User: The target is a DUF4232 domain-containing protein.

Target sequence: MGRRLQAATVLLLAVGAGACSADDSPGAVTVELRSARDSYPAGTAPTLTLAVHNNSDAACAVPKHGIGSLRVVSVHRDGVDVPSTSRAILTIVPAVDAVRAALGDLAPEESQALDVEVGGGTGSPAAIRSHTVAASGGMTATIWPVTERGRYRVTAALEIPPRAARPDRAPLCAPADSASVEFTVE

Starting minibinder sequence: MRYLDIKIDDDSYTYEIDEDDNARLISYKVSDPNKPVINLPHDDETIFLIEKLAKYNGAKSLTITVRE

Computed backbone of the complex, before any changes:
Amino acid sequence: MGRRLQAATVLLLAVGAGACSADDSPGAVTVELRSARDSYPAGTAPTLTLAVHNNSDAACAVPKHGIGSLRVVSVHRDGVDVPSTSRAILTIVPAVDAVRAALGDLAPEESQALDVEVGGGTGSPAAIRSHTVAASGGMTATIWPVTERGRYRVTAALEIPPRAARPDRAPLCAPADSASVEFTVE
Amino acid sequence: MRYLDIKIDDDSYTYEIDEDDNARLISYKVSDPNKPVINLPHDDETIFLIEKLAKYNGAKSLTITVRE
Repeated sequence: MGRRLQAATVLLLAVGAGACSADDSPGAVTVELRSARDSYPAGTAPTLTLAVHNNSDAACAVPKHGIGSLRVVSVHRDGVDVPSTSRAILTIVPAVDAVRAALGDLAPEESQALDVEVGGGTGSPAAIRSHTVAASGGMTATIWPVTERGRYRVTAALEIPPRAARPDRAPLCAPADSASVEFTVE
Repeated sequence: MRYLDIKIDDDSYTYEIDEDDNARLISYKVSDPNKPVINLPHDDETIFLIEKLAKYNGAKSLTITVRE
């Protein structure tokens, strides 16, 4: 009977207790890029969402929208880079302030959805847009047209500018690996 | 000479737009007097960004007018 009181049970409890003391911005968020549909008619902008999940046991701060923090890394069609255009947008206030204003605390095991900014509709071609904070203090807009038929692969990441951090909120969620999604335009 | 008028709730901005679509802020009235003053290019992407940020920030009204 006393043989079942061995140190192995105590070691499991000790390991569990030591592992649960993380309350900083751990690297334990994950992102998933989702497409609302597997395919879209030509001329229709895709509906893409980056879901951010807090896998840690402490809150971290994440924006409630992707402007300034959601970077589209690449867009491929049939395995080939889709050409993009980039341009500088100067803002009335520092662009990082838009990200800072959007921050909210993401509790353990909660998820936040960020829409990928897209265009298409009356008079506008379908396109994927990425607005990131530039070194100048404004925004860089990068635009990928998605008008050609084919199988698209989109890769996106959450990249919160470190200067967006607020001392009255949880630490920023740590960087996560990028995520990809595929869809077709028919 | 064209002008761009932007009103977001109680904040208003007027830009002068030149022939190359460059915007110069010529007047503004804002609730925070310490906001930096910058010139903006006048184009569809800038207007798109302004509209999106106004909505995300919970603006109750937004008016954008281009006048000659």

Expert: Every structure and change in binding described here is predicted, not measured.

User: What happens to affinity when P36I and L49F are introduced into the binder?

Expert: Predicted affinity holds steady, so the starting design remains the baseline. The edits put isoleucine in a loop and an aromatic ring in helix 1, but neither design docks reliably enough for contacts to be compared.

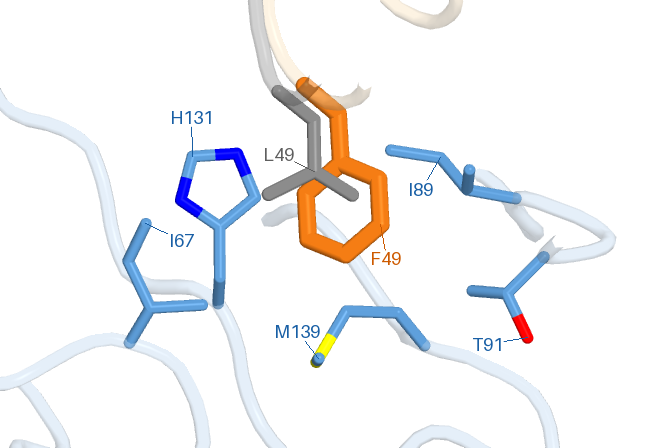
L49F with target Ile67, Ile89 and Met139, showing the old side chain in gray, the new in orange and target residues in blue. Throughout, dashed lines are the polar contacts of just the one model drawn; some don't hold up in repeat predictions, and the text doesn't count them.

User: With L49Y and L53F, would the binder hold on more firmly?

Expert: No, less firmly, according to the prediction, and both edits are dropped. Two helix 1 leucines become bulkier aromatics, but with no dependable placement before or after, the cause is unclear.

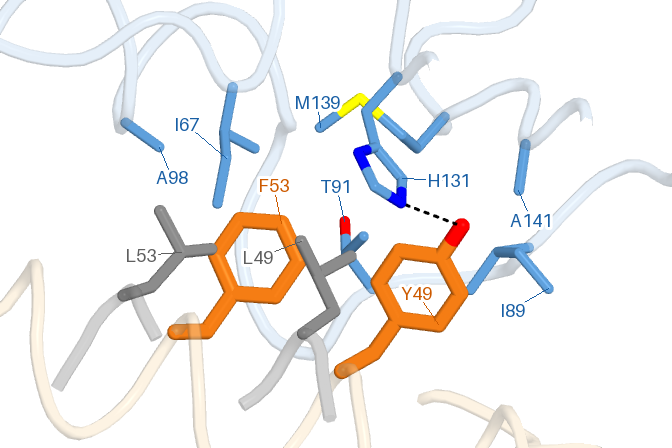
L49Y and L53F with target Ile67, Ile89, His131 and Met139.

User: Is complex formation favoured or disfavoured by Y13W with K35T?

Expert: Neither; computed binding is about the same, and the baseline stays. A larger ring in strand 2 and one less charge in a loop still leave the binder's placement uncertain.

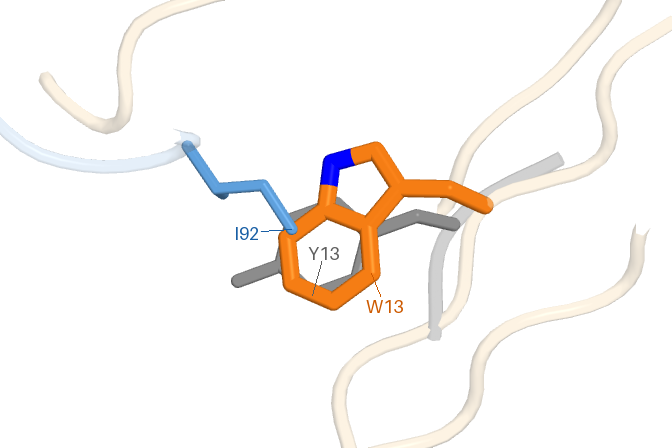
Y13W with target Ile92.

User: Estimate whether K35R with L40D improves, impairs or maintains binding.

Expert: The pair is predicted to improve it, and both edits join the baseline. The binder now has a credible docked position, although its loop residue Arg35 only grazes target Val93, and its Asp40, in strand 4, only brushes target Leu90. Such faint contacts do not explain the gain, and neither edit can be credited alone.

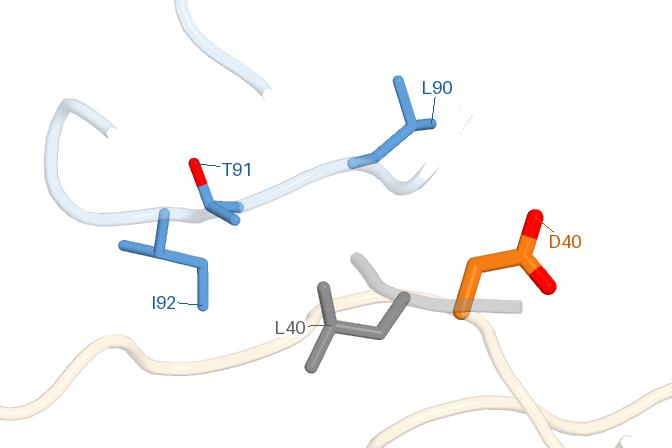
L40D with target Leu90, Thr91 and Ile92.

User: Would the N39D variant hurt the binder's grip?

Expert: No, binding is expected to hold steady, and the baseline keeps Asn39. This strand 4 residue rests against target Leu90 and Ile92 and shares a backbone hydrogen bond with that leucine. Aspartate retains only the Ile92 contact, so the contacts alone do not account for the even result.

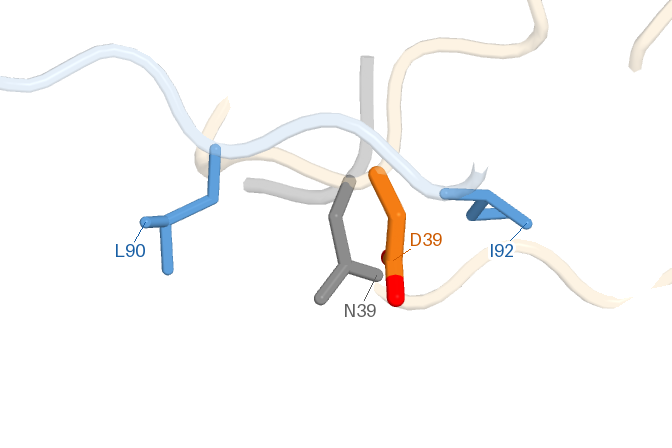
N39D with target Leu90 and Ile92.

User: How does affinity respond to I8V with P36L?

Expert: Predicted affinity rises, and both edits are carried forward. Binder position 8, in strand 1, has no lasting target contact either way. Binder Pro36 has none either, but leucine in that loop nestles against target Thr91, Ala95 and Ala98. Covering this largely nonpolar patch plausibly supplies the gain, though no variant isolates it.

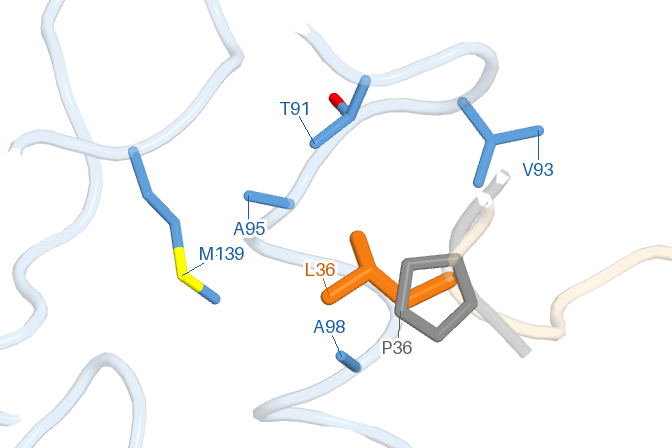
P36L with target Thr91, Ala95 and Ala98.

User: Would F48Q make the binder hold on more firmly?

Expert: No, the modelled hold is weaker, so Phe48 stays. Its ring extends from helix 1 onto target Glu117, Arg129 and His131, whereas glutamine only hydrogen-bonds to that arginine. Binder Glu45 also loses target His131 and Ala141, and binder Lys52 shifts from target Glu117 to Ile67. A broad ring seems to cover these side chains better than an amide, despite their polarity.

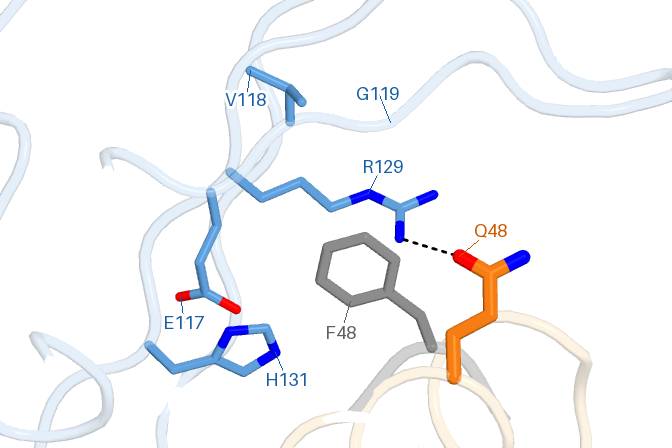
F48Q with target Glu117, Arg129 and His131.

User: Do E45R and F48S together favour or disfavour complex formation?

Expert: They strongly disfavour it in the prediction and are discarded. Binder Glu45, in helix 1, makes a salt bridge with target Arg129 and a hydrogen bond to target His131, while the variant has no reliable placement. Arginine may be repelled there, and serine cannot replace the ring of binder Phe48, but the two effects are not separated.

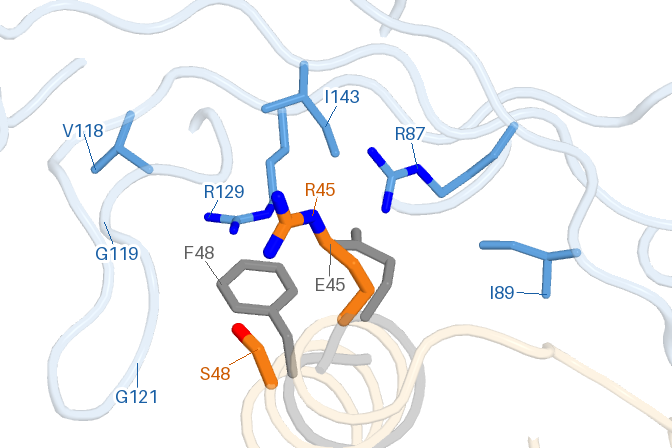
E45R and F48S laid onto the earlier design's pose, with target Arg87, Val118 and Arg129.

User: What is your estimate for Y28V: improved, impaired or maintained binding?

Expert: Predicted binding is impaired, so Tyr28 remains. From strand 3 it reaches target Ile92, whereas valine makes no consistent contact, probably because it is too short.

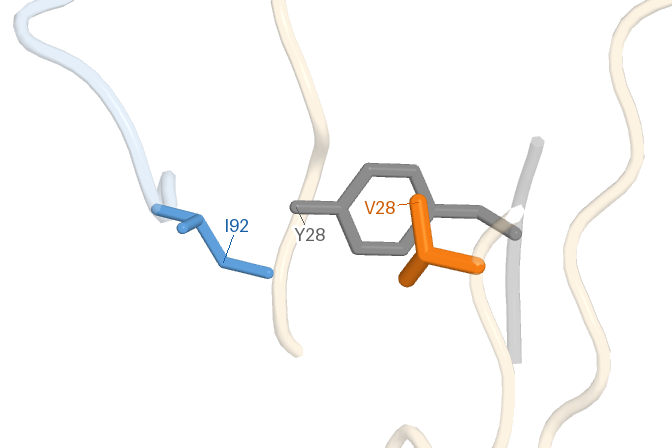
Y28V with target Ile92.

User: Would D40L with L53K hurt the grip?

Expert: Yes, the pair is expected to weaken it greatly and is not kept. In the baseline, binder Asp40 touches target Ile89, and binder Leu53 in helix 1 lies against target Ile67. The variant no longer docks convincingly. A charged lysine beside isoleucine is a plausible cost, but restoring leucine at binder position 40 may also contribute.

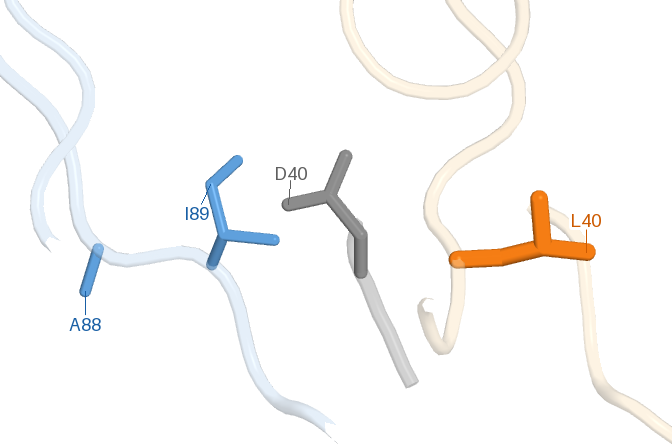
D40L with target Ala88 and Ile89.

User: What happens to affinity with P41A?

Expert: Computed affinity rises sharply, and this variant becomes the baseline. Binder Pro41, in strand 4, has no stable contact, while alanine sits against target Ile89. Binder Asp40 gains packing and a backbone hydrogen bond with target Leu90, and binder Asn39 meets target Thr91, although binder Tyr28 leaves target Ile92. Proline restricts the backbone and lacks an amide hydrogen, so removing it probably lets the binder and target strands pair more fully.

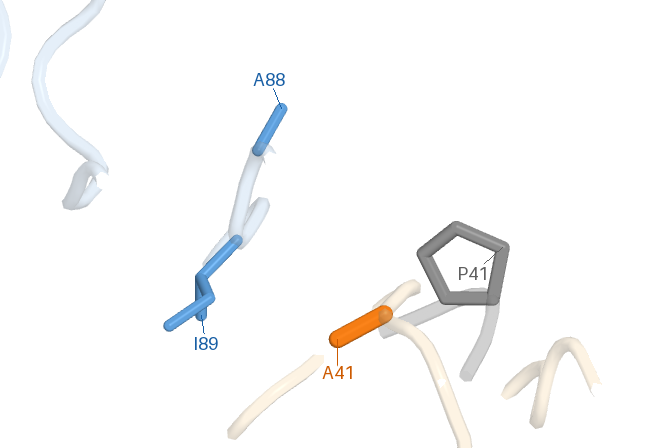
P41A with target Ala88 and Ile89.

User: Would the binder hold on more firmly with K60T and L62Q?

Expert: No, about as firmly as before in the prediction, so neither is adopted. Binder positions 60, in a loop, and 62, in strand 5, make no sustained target contact in either design. Binder Asn34 and Glu45 pick up target Ala101 and Ile89, respectively, without evident benefit.

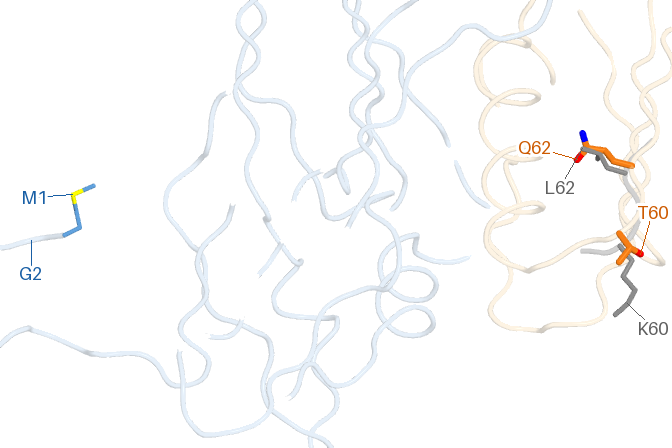
K60T and L62Q with target Met1 and Gly2.

User: Is complex formation favoured or disfavoured by D40L with A41L?

Expert: It is predicted to be heavily disfavoured, and the baseline stands. Both edited positions keep their contacts with target Leu90 and Ile89, and binder Tyr28 regains target Ile92. However, binder Glu45 loses a salt bridge with target Arg87, and binder Leu49 parts from target Met139. Extra bulk on the strand may displace the helix, though neither edit can be singled out.

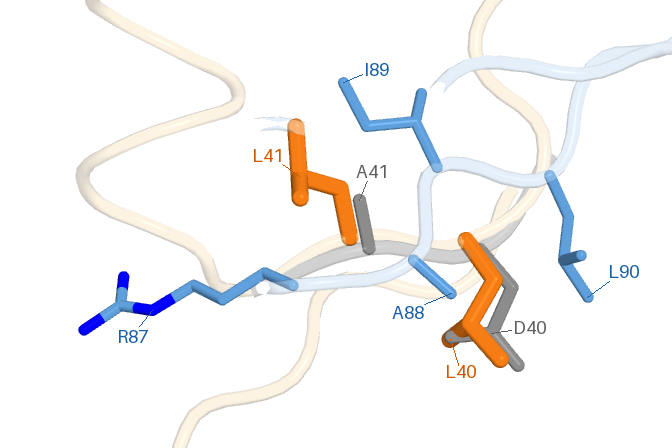
D40L and A41L with target Arg87, Ile89 and Leu90.

User: Estimate the effect of L62V on binding.

Expert: It likely maintains binding, going by the prediction, and the baseline keeps Leu62. Neither side chain at this strand 5 position engages the target steadily.

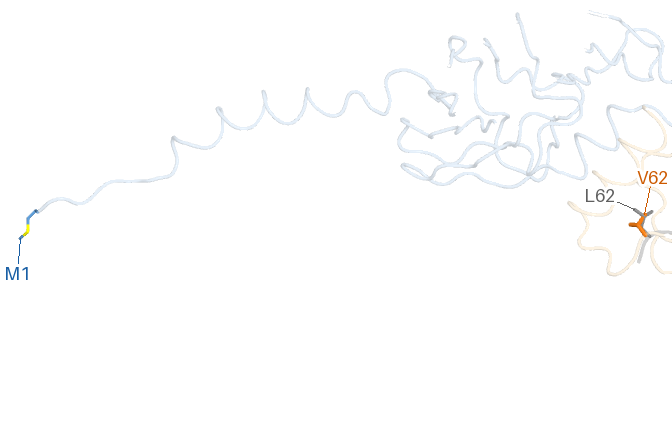
L62V with target Met1.

User: Would the variant with L49Y and L53G loosen the grip?

Expert: Yes, modelled binding is far weaker, and both leucines stay. Binder Leu49 fits among target Ile67, Ile89, His131 and Met139, and binder Leu53 also covers target Ile67. The variant cannot be placed with confidence. Tyrosine may crowd this mostly hydrophobic site, while glycine removes a side chain and tends to destabilise helices.

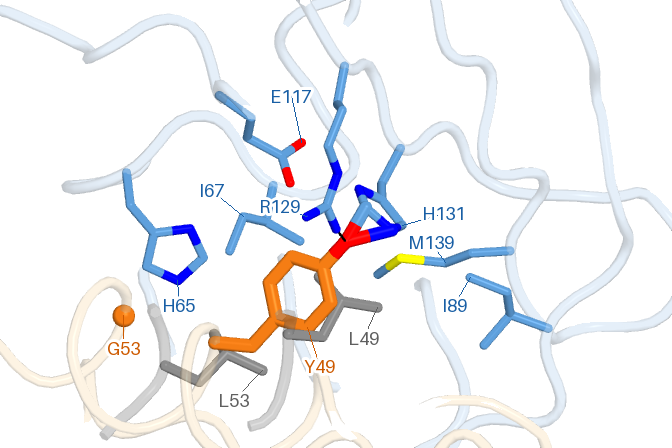
L49Y and L53G with target Ile67, Ile89, His131 and Met139.

User: What do D40E and H42Q do to affinity?

Expert: Predicted affinity holds steady, and the baseline is unchanged. In strand 4, binder Glu40 preserves the packing and backbone hydrogen bond with target Leu90, and binder Gln42 leans on target Arg87 as histidine does. Binder Glu45 trades its salt bridge with that arginine for contact with target Ile89, suggesting that this bridge is dispensable.

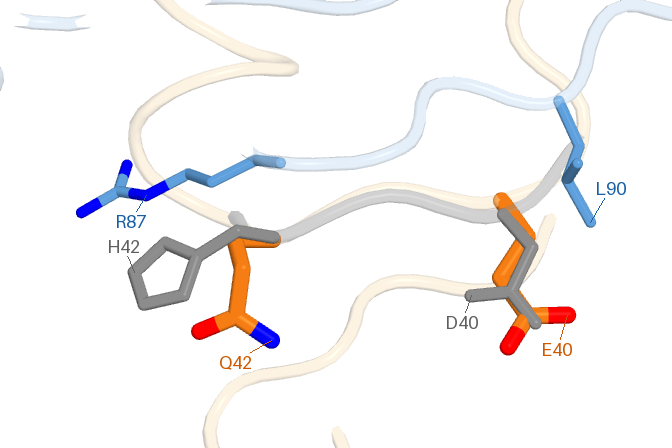
D40E and H42Q with target Arg87 and Leu90.

User: Given L25I and D40P, would the binder hold on more firmly?

Expert: No, it is predicted to hold far less firmly, and the edits are dropped. Binder Leu25, in strand 3, rests on target Ile92, which isoleucine only skims. Binder Pro40 loses the packing and backbone hydrogen bond with target Leu90, and binder Asn39, Ala41 and Glu45 lose their links to target Thr91, Ile89 and Arg87, respectively. Proline probably disrupts strand pairing, though L25I may share the cost.

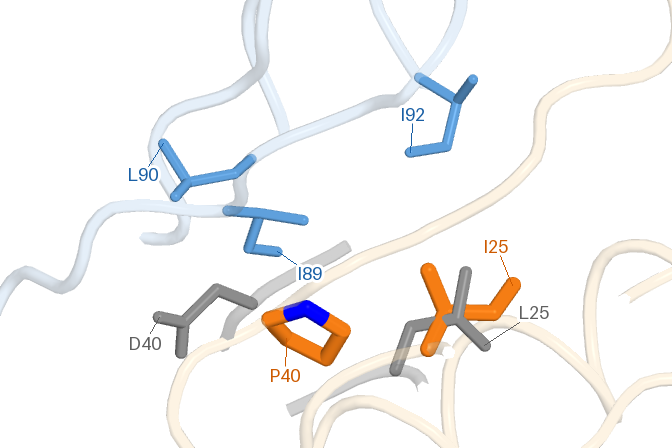
D40P and L25I with target Ile89, Leu90 and Ile92.

User: Which design is best overall?

Expert: The one carrying I8V, K35R, P36L, L40D and P41A. It has a confidently modelled interface and is predicted to bind far better than the start.

Final sequence: MRYLDIKVDDDSYTYEIDEDDNARLISYKVSDPNRLVINDAHDDETIFLIEKLAKYNGAKSLTITVRE

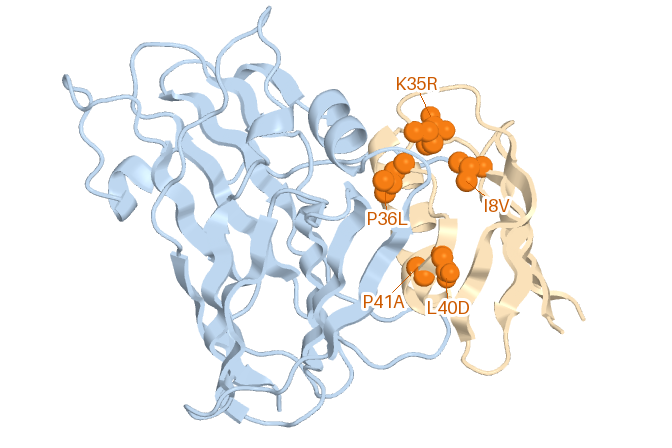
The final complex, with the target pale blue, the binder pale orange and side chains that differ from the start as orange spheres.

User: What does this target want from a binder?

Expert: The predictions favour an extended segment that pairs with the target's backbone: binder Val37 with target Ile92, and binder Asn39 and Asp40 with target Leu90. Aspartate or glutamate serves at binder position 40, and alanine at 41. Alongside, binder Leu36 covers target Thr91, Ala95 and Ala98, and binder Leu25 meets target Ile92.

On the binder's helix, they favour acidic Glu45 facing target Arg129 and His131, aromatic Phe48 across target Glu117, Arg129 and His131, and leucines at 49 and 53 against target Ile67. Binder Lys52 and Tyr56 add polar bonds to target Glu117, though no variant edits them.

They argue against proline at binder positions 40 or 41, leucines at both, valine at 28, a positive charge at 45, small or polar replacements at 48, tyrosine at 49 and loss of leucine at 53. Only the comparisons at 28, 41 (proline against alanine) and 48 (glutamine) come from single edits, so the other warnings are less certain.